Interviewer: The target is a bacteriocin immunity protein from Paenibacillus: MENNELIAKLKSVCKELILQLRGNKGENRNALIDRKLISDLHLYIDLYKHSIRDDNMVSKEIVGILLYTCSRFYIQSKYSKNSDDLLKEFDRLNGKLLGIFVLKDM

The starting binder is a nanobody: EVQLVESGGGVVQPGGSLRLSCAASGFTISGDLLAWYRQAAGIERELIASIEDEDTINYVDSVKGRFTISRDNSENTMYLQMNSLRAEDTGLYYCARHHSSKKLKTYWGQGTLVTVSS

The two are predicted to dock like this:
């Protein structure tokens, strides 16, 4: 996977997750939790972390869409019966983003 | 020259196991992100597992709990242990090296065929 393809795939997964997490699109007032997209996101995030490991500059667009995707899990948890599952995904994604953009032991 | 050579593919029945190997030459596998991809007929090559170090391992949902990626730095070799194989796992399996100095560059092996057939 080349760098431009990685960025395109990462944005695409984030945009789809954001759309799916707007409202209770699952059954019985549950949010939709798309396990395939979430797994793809975490794979692409690890590649992204590797791709920027020597960079001190990052794209505002990428940081923005990652933060917004992360926040959608938390926000939706306030409105959905499957709140605990959404909070687990929020915690997992938030922890990974902190590991990428925040120096360890801060 | 950077080379990746996959081995261990073959024909197996559903529920069976295979272990794929990726022998690397021309670089030391420590310090890079290594991955397994698979390609089924008519589908784009799919990233299924990655390893950077023992604490940075990811899988796609469809293989989680069944496949295990690992590396042996002394043998300069990456592995994919595939258990509880299903018909859907049939395809060409590629190992890949993701290297970044200024931008991501990917080096590919030739692929090894896995066929899961009853």
């Amino acid at each position: 996977m080349e760098n431009n393809e990685l960025i395109a795939k990462l944005k695409s997964v984030c945009k789809e997750l954001i759309l799916q997490l707007r409202g209770n699109k699952g059954e019985n007032r549950n949010a939709l939790i798309d396990r395939k997209l979430i797994s793809d996101l975490h794979l692409y995030i690890d590649l992204y972390k590797h791709s920027i490991r020597d960079d001190n500059m990052v794209s505002k667009e990428i940081v923005g869409i990652l933060l917004y995707t992360c926040s959608r899990f938390y926000i939706q948890s306030k409105y959905s019966k499957n709140s605990d599952d959404l909070l687990k995904e929020f915690d997992r994604l938030n922890g990974k983003l902190l590991g990428i953009f925040v120096l360890k032991d801060m | 020259e950077v080379q990746l050579v996959e081995s261990g593919g073959g024909v197996v029945q559903p529920g069976g196991s295979l272990r794929l190997s990726c022998a690397a030459s021309g670089f030391t596998i420590s310090g890079d992100l290594l991955a397994w991809y698979r390609q089924a007929a008519g589908i784009e090559r799919e990233l299924i597992a990655s390893i950077e170090d023992e604490d940075t391992i990811n899988y796609v949902d469809s293989v989680k709990g069944r496949f295990t990626i690992s590396r042996d730095n002394s043998e300069n070799t990456m592995y994919l242990q595939m258990n509880s194989l299903r018909a859907e796992d049939t395809g060409l399996y590629y190992c890949a090296r993701h290297h970044s100095s200024k931008k991501l560059k990917t080096y590919w092996g030739q692929g090894t065929l896995v066929t899961v057939s009853s």

What is the site?

Designer: A mostly helical surface spanning target Arg35 to Asp55, plus the N-terminal region, Arg92 and Lys96. Numbering is sequential along each chain, with no antibody scheme. All structures and binding outcomes here are computed, and none has been tested experimentally.

Interviewer: True or false: swapping binder His99 to Pro in CDR3 would outperform the start.

Designer: True, by a large predicted margin, so Pro99 stays. The start has no reliable placement, whereas this mutant docks. Pro99 only grazes target His50 and Ser51, so its rigid ring may help by shaping the loop.

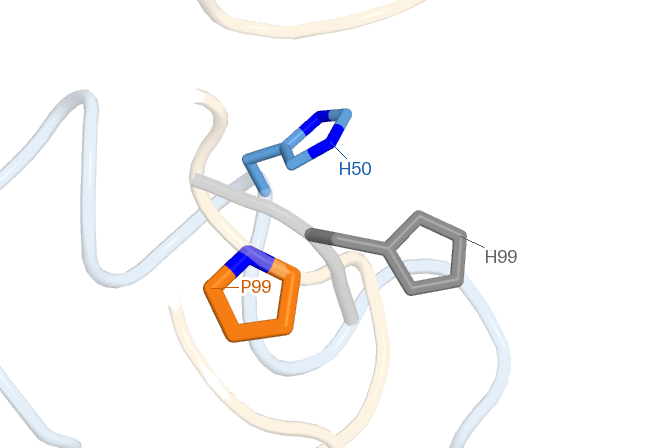
His99 to Pro beside target His50, with the old side chain gray, the new one orange and the target blue. Throughout, dashed lines are the polar contacts of just the one model drawn; only those that persist from model to model count as bonds in the text.

Interviewer: Could Glu54 to Asp in CDR2 give a tighter hold?

Designer: No, the predicted hold is far looser. Neither residue contacts the target steadily, but nearby binder Glu52 loses its hydrogen bond to target His50 and approaches the like-charged target Asp46. That rearrangement may outweigh a new salt bridge from binder Asp53 to target Arg53.

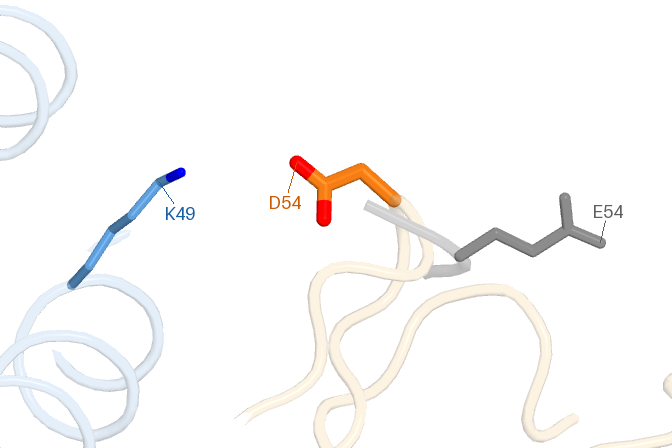
Glu54 to Asp near target Lys49, with the old binder laid onto the new pose.

Interviewer: Summarise the binding consequence of Ser100 to Gly in CDR3.

Designer: Reduced binding is predicted. Serine rests against target His50 and Arg53 and hydrogen-bonds to Arg53 and Asp54. Glycine offers just a backbone bond to His50, and its loop neighbours lose bonds too, perhaps because removing the side chain loosens the loop.

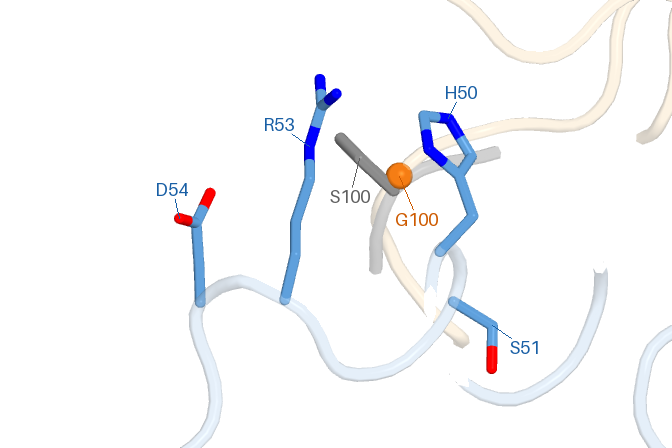
Ser100 to Gly with target His50, Ser51, Arg53 and Asp54.

Interviewer: True or false: Asn58 to Arg in CDR2 would beat the best design so far.

Designer: False, it is expected to underperform badly. Asparagine lies against target His42 and Leu43 and hydrogen-bonds to Asp46 and Arg92. The mutant has no dependable pose, possibly because a long, positive side chain sits poorly beside target Arg92 and Lys96.

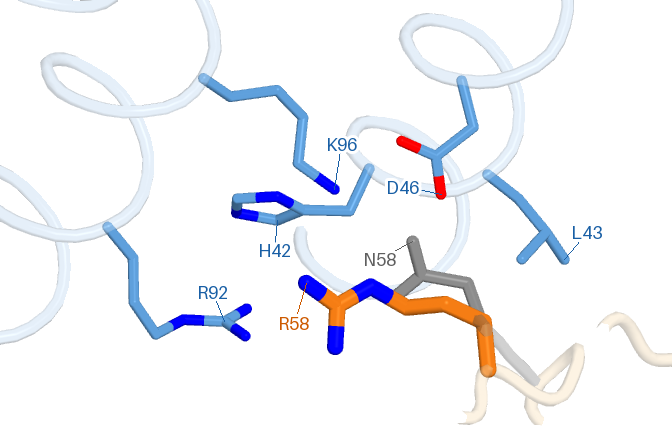
Asn58 to Arg with target His42, Leu43, Asp46, Arg92 and Lys96.

Interviewer: Could Lys102 to Pro in CDR3 tighten the hold?

Designer: No, the modelled hold stays similar. Lysine touches target Asn3 and Ile52 and bonds through its backbone to Ser51 and Asp55. Proline simply leans on Asp55, and the contacts don't explain why that costs so little. Ties are not carried forward.

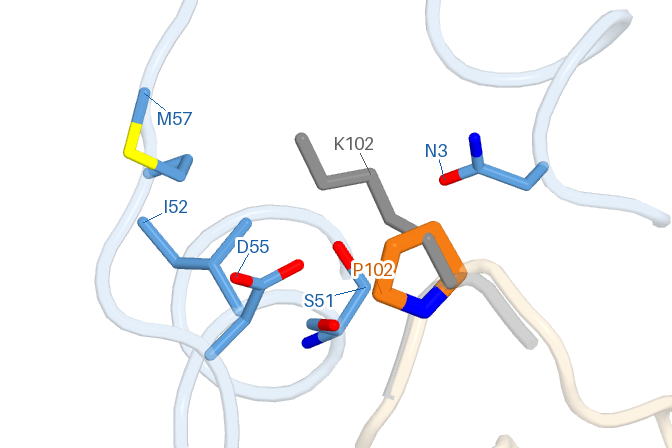
Lys102 to Pro with target Asn3, Ser51, Ile52 and Asp55.

Interviewer: What does Thr56 to Ser in CDR2 do to binding?

Designer: Predicted binding is essentially unaltered. Threonine sits against target Asp46, while serine, a methyl group smaller, only brushes it. That contact seems to matter little.

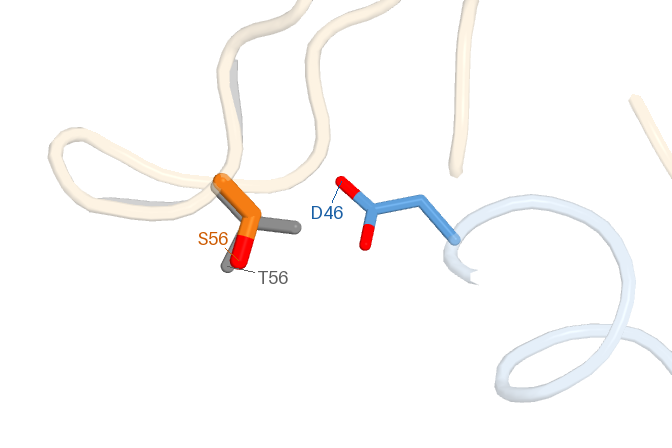
Thr56 to Ser beside target Asp46.

Interviewer: True or false: Thr106 to Ile in CDR3 would come out ahead.

Designer: False, it falls far behind in the predictions. Threonine hydrogen-bonds to the backbone of target Met1, and its own backbone bonds to target Glu2. Isoleucine merely rests on Met1, and binder Glu44 loses its salt bridge to target Lys9. The hydroxyl probably helps anchor the target's N-terminus.

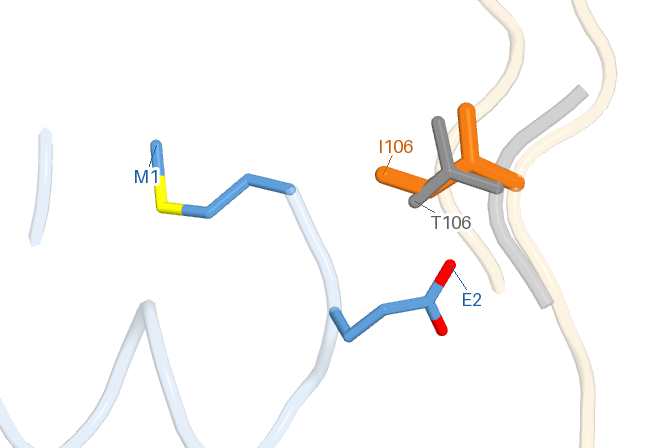
Thr106 to Ile with target Met1 and Glu2.

Interviewer: Could Ser101 to Asn in CDR3 strengthen the grip?

Designer: No, the computed grip is similar. Serine hydrogen-bonds to target Ser51 and Asp55, whereas asparagine just skims His50 and Ser51. A new salt bridge from binder Lys102 to target Asp55 may compensate.

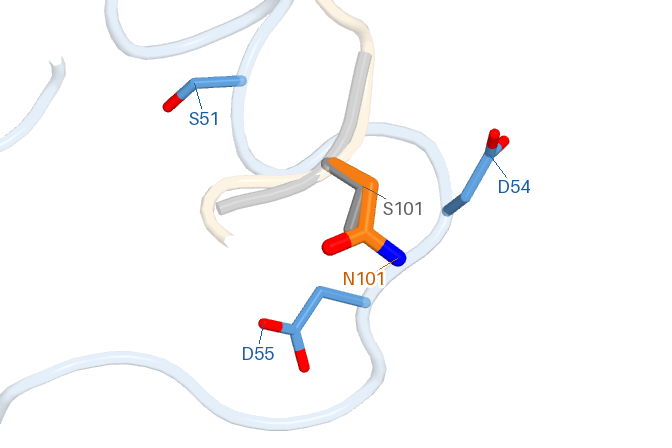
Ser101 to Asn with target Ser51, Asp54 and Asp55.

Interviewer: Summarise the effect of His98 to Leu in CDR3.

Designer: Greatly reduced predicted binding. Histidine nestles against target Leu47, with a backbone bond to target His50. With leucine, no convincing pose emerges, suggesting that a branched hydrophobic group cannot replace the flat, polar ring.

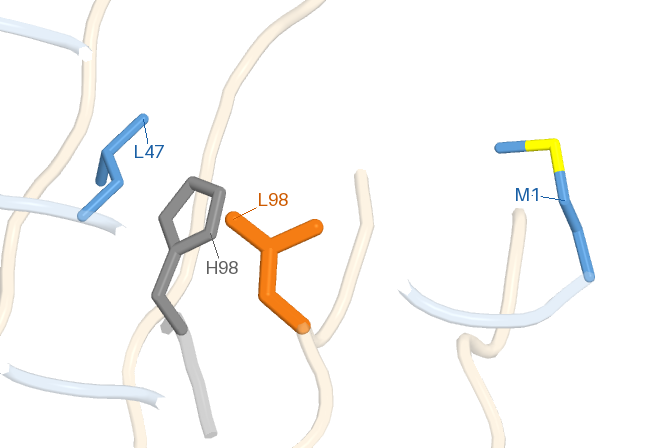
His98 to Leu with target Met1 and Leu47.

Interviewer: True or false: Asn58 to Trp would outperform the best design so far.

Designer: False, it is predicted to do far worse. The binder has no trustworthy placement. Tryptophan is plausibly too bulky beside target His42 and Leu43, and unable to reproduce asparagine's bonds to target Asp46 and Arg92.

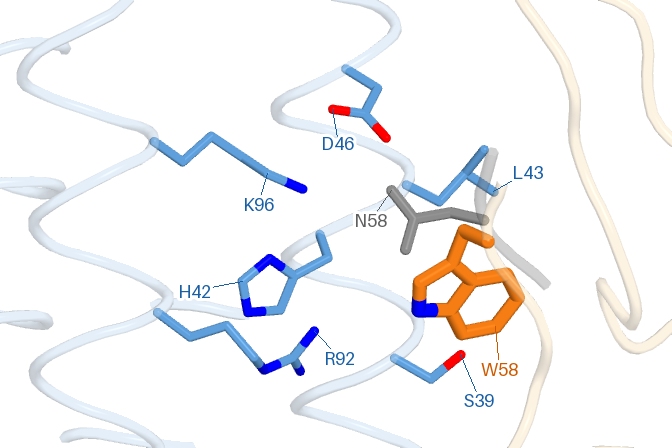
Asn58 to Trp with target Ser39, His42, Leu43, Asp46, Arg92 and Lys96.

Interviewer: Could Asn58 to Glu give a tighter hold?

Designer: Yes, the predicted hold is tighter, and Glu58 joins Pro99 in the best design so far. Glutamate stays against target His42 and Leu43 and forms salt bridges with Arg92 and Lys96. These apparently outweigh trading a hydrogen bond with target Asp46 for a close like charge.

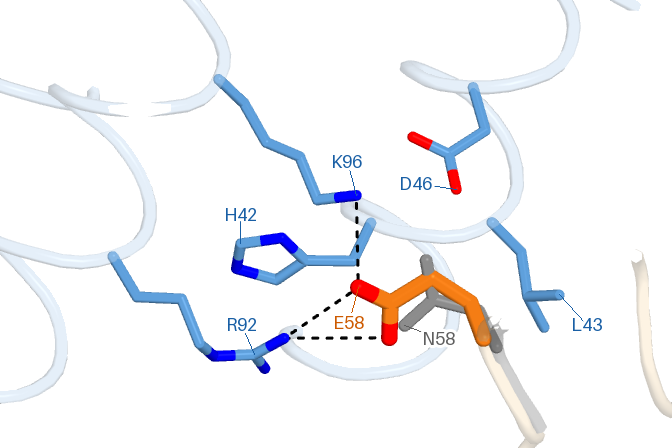
Asn58 to Glu with target His42, Leu43, Asp46, Arg92 and Lys96.

Interviewer: What is the binding consequence of Glu52 to Asp in CDR2?

Designer: Little change is expected. The shorter acid loses the hydrogen bond to target His50, and CDR3 sheds bonds as well. New salt bridges, from binder Asp53 to target Arg53 and binder Glu54 to target Lys49, may offset this.

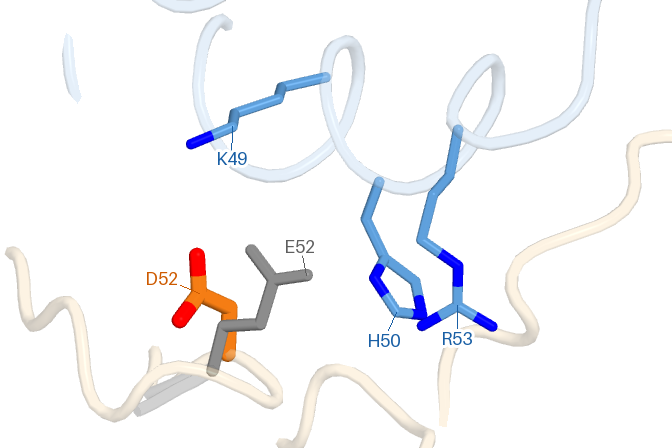
Glu52 to Asp with target Lys49, His50 and Arg53.

Interviewer: True or false: Leu33 to Tyr in CDR1 would bind better.

Designer: False, it is predicted to underperform. Both residues contact target Asp46, Leu47 and His50. Despite gains at target Met1, binder Leu47 parts from target Leu47 and binder Glu58 loses its packing against target Lys96, so the larger ring may shift the binder's seating.

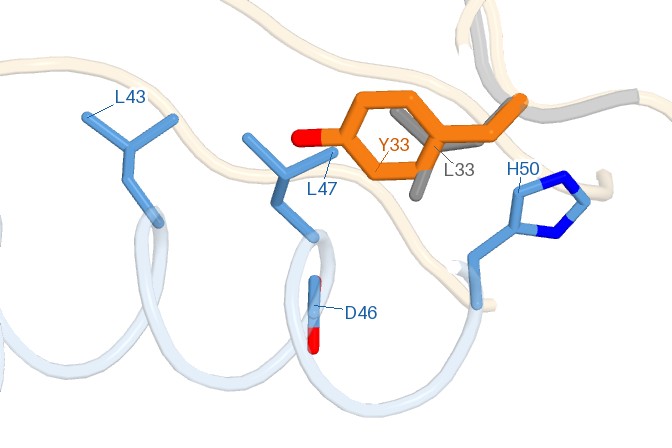
Leu33 to Tyr with target Leu43, Asp46, Leu47 and His50.

Interviewer: Could Lys102 to Thr tighten the grip?

Designer: No, the modelled grip stays similar. Threonine keeps the contact with target Asn3 and the backbone bonds to Ser51 and Asp55, adding a side-chain bond to Asp55. As with proline, lysine's charge looks dispensable.

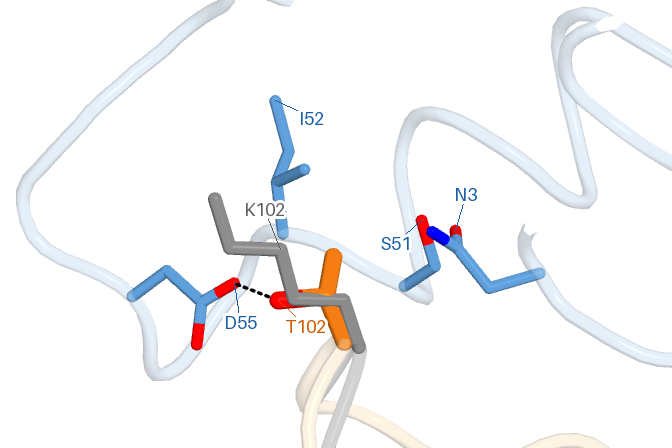
Lys102 to Thr with target Asn3, Ser51, Ile52 and Asp55.

Interviewer: Summarise the effect of Gly31 to Gln in CDR1.

Designer: Computed binding is about the same. Either residue bonds to target Arg53 through its backbone, which may be why the added side chain makes little difference.

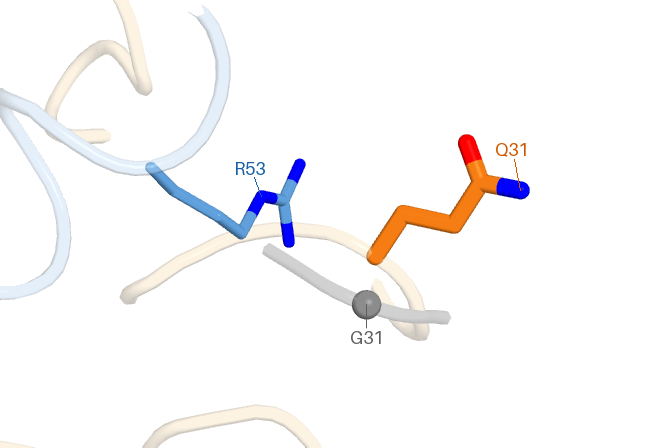
Gly31 to Gln beside target Arg53.

Interviewer: True or false: Ser100 to Val would beat the best design so far.

Designer: False, the two are predicted to tie. Valine loses the hydroxyl's bond to target Asp54 but keeps the backbone bond and fits against target His50 and Asp54. Given glycine's result, having a side chain seems to matter more here than having a hydroxyl.

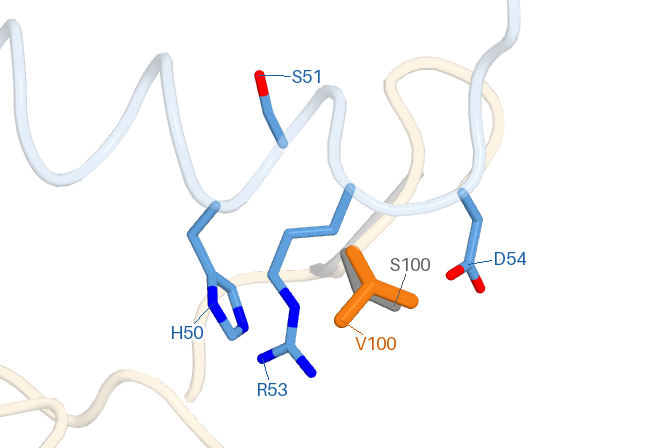
Ser100 to Val with target His50, Ser51, Arg53 and Asp54.

Interviewer: Which design is best overall?

Designer: The one combining His99 to Pro and Asn58 to Glu, with a confidently modelled interface and far better predicted binding than the start: EVQLVESGGGVVQPGGSLRLSCAASGFTISGDLLAWYRQAAGIERELIASIEDEDTIEYVDSVKGRFTISRDNSENTMYLQMNSLRAEDTGLYYCARHPSSKKLKTYWGQGTLVTVSS

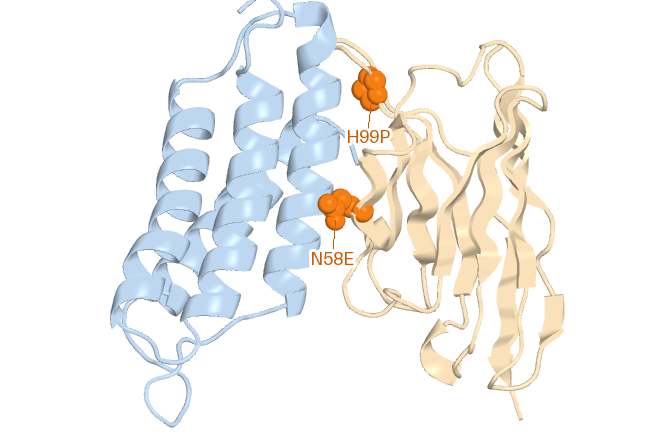
The whole final complex, with the target pale blue, the binder pale orange and the changed side chains, Pro99 and Glu58, as orange spheres.

Interviewer: What does this target want from a binder?

Designer: The predictions favor proline at binder position 99, probably to shape CDR3 along target His50 to Asp55, and glutamate at 58, facing target Arg92 and Lys96. They favor keeping binder Leu33 and His98 against target Leu47, the Thr106 hydroxyl at the target's N-terminus, and a small side chain such as serine or valine at 100. Binder positions 31, 52, 56, 101 and 102 tolerate the swaps tried, without gain.

In the binder, they argue against arginine or tryptophan at 58, tyrosine at 33, leucine at 98, glycine at 100 and isoleucine at 106. They also disfavor shortening binder Glu54, even though it makes no steady contact in the final design.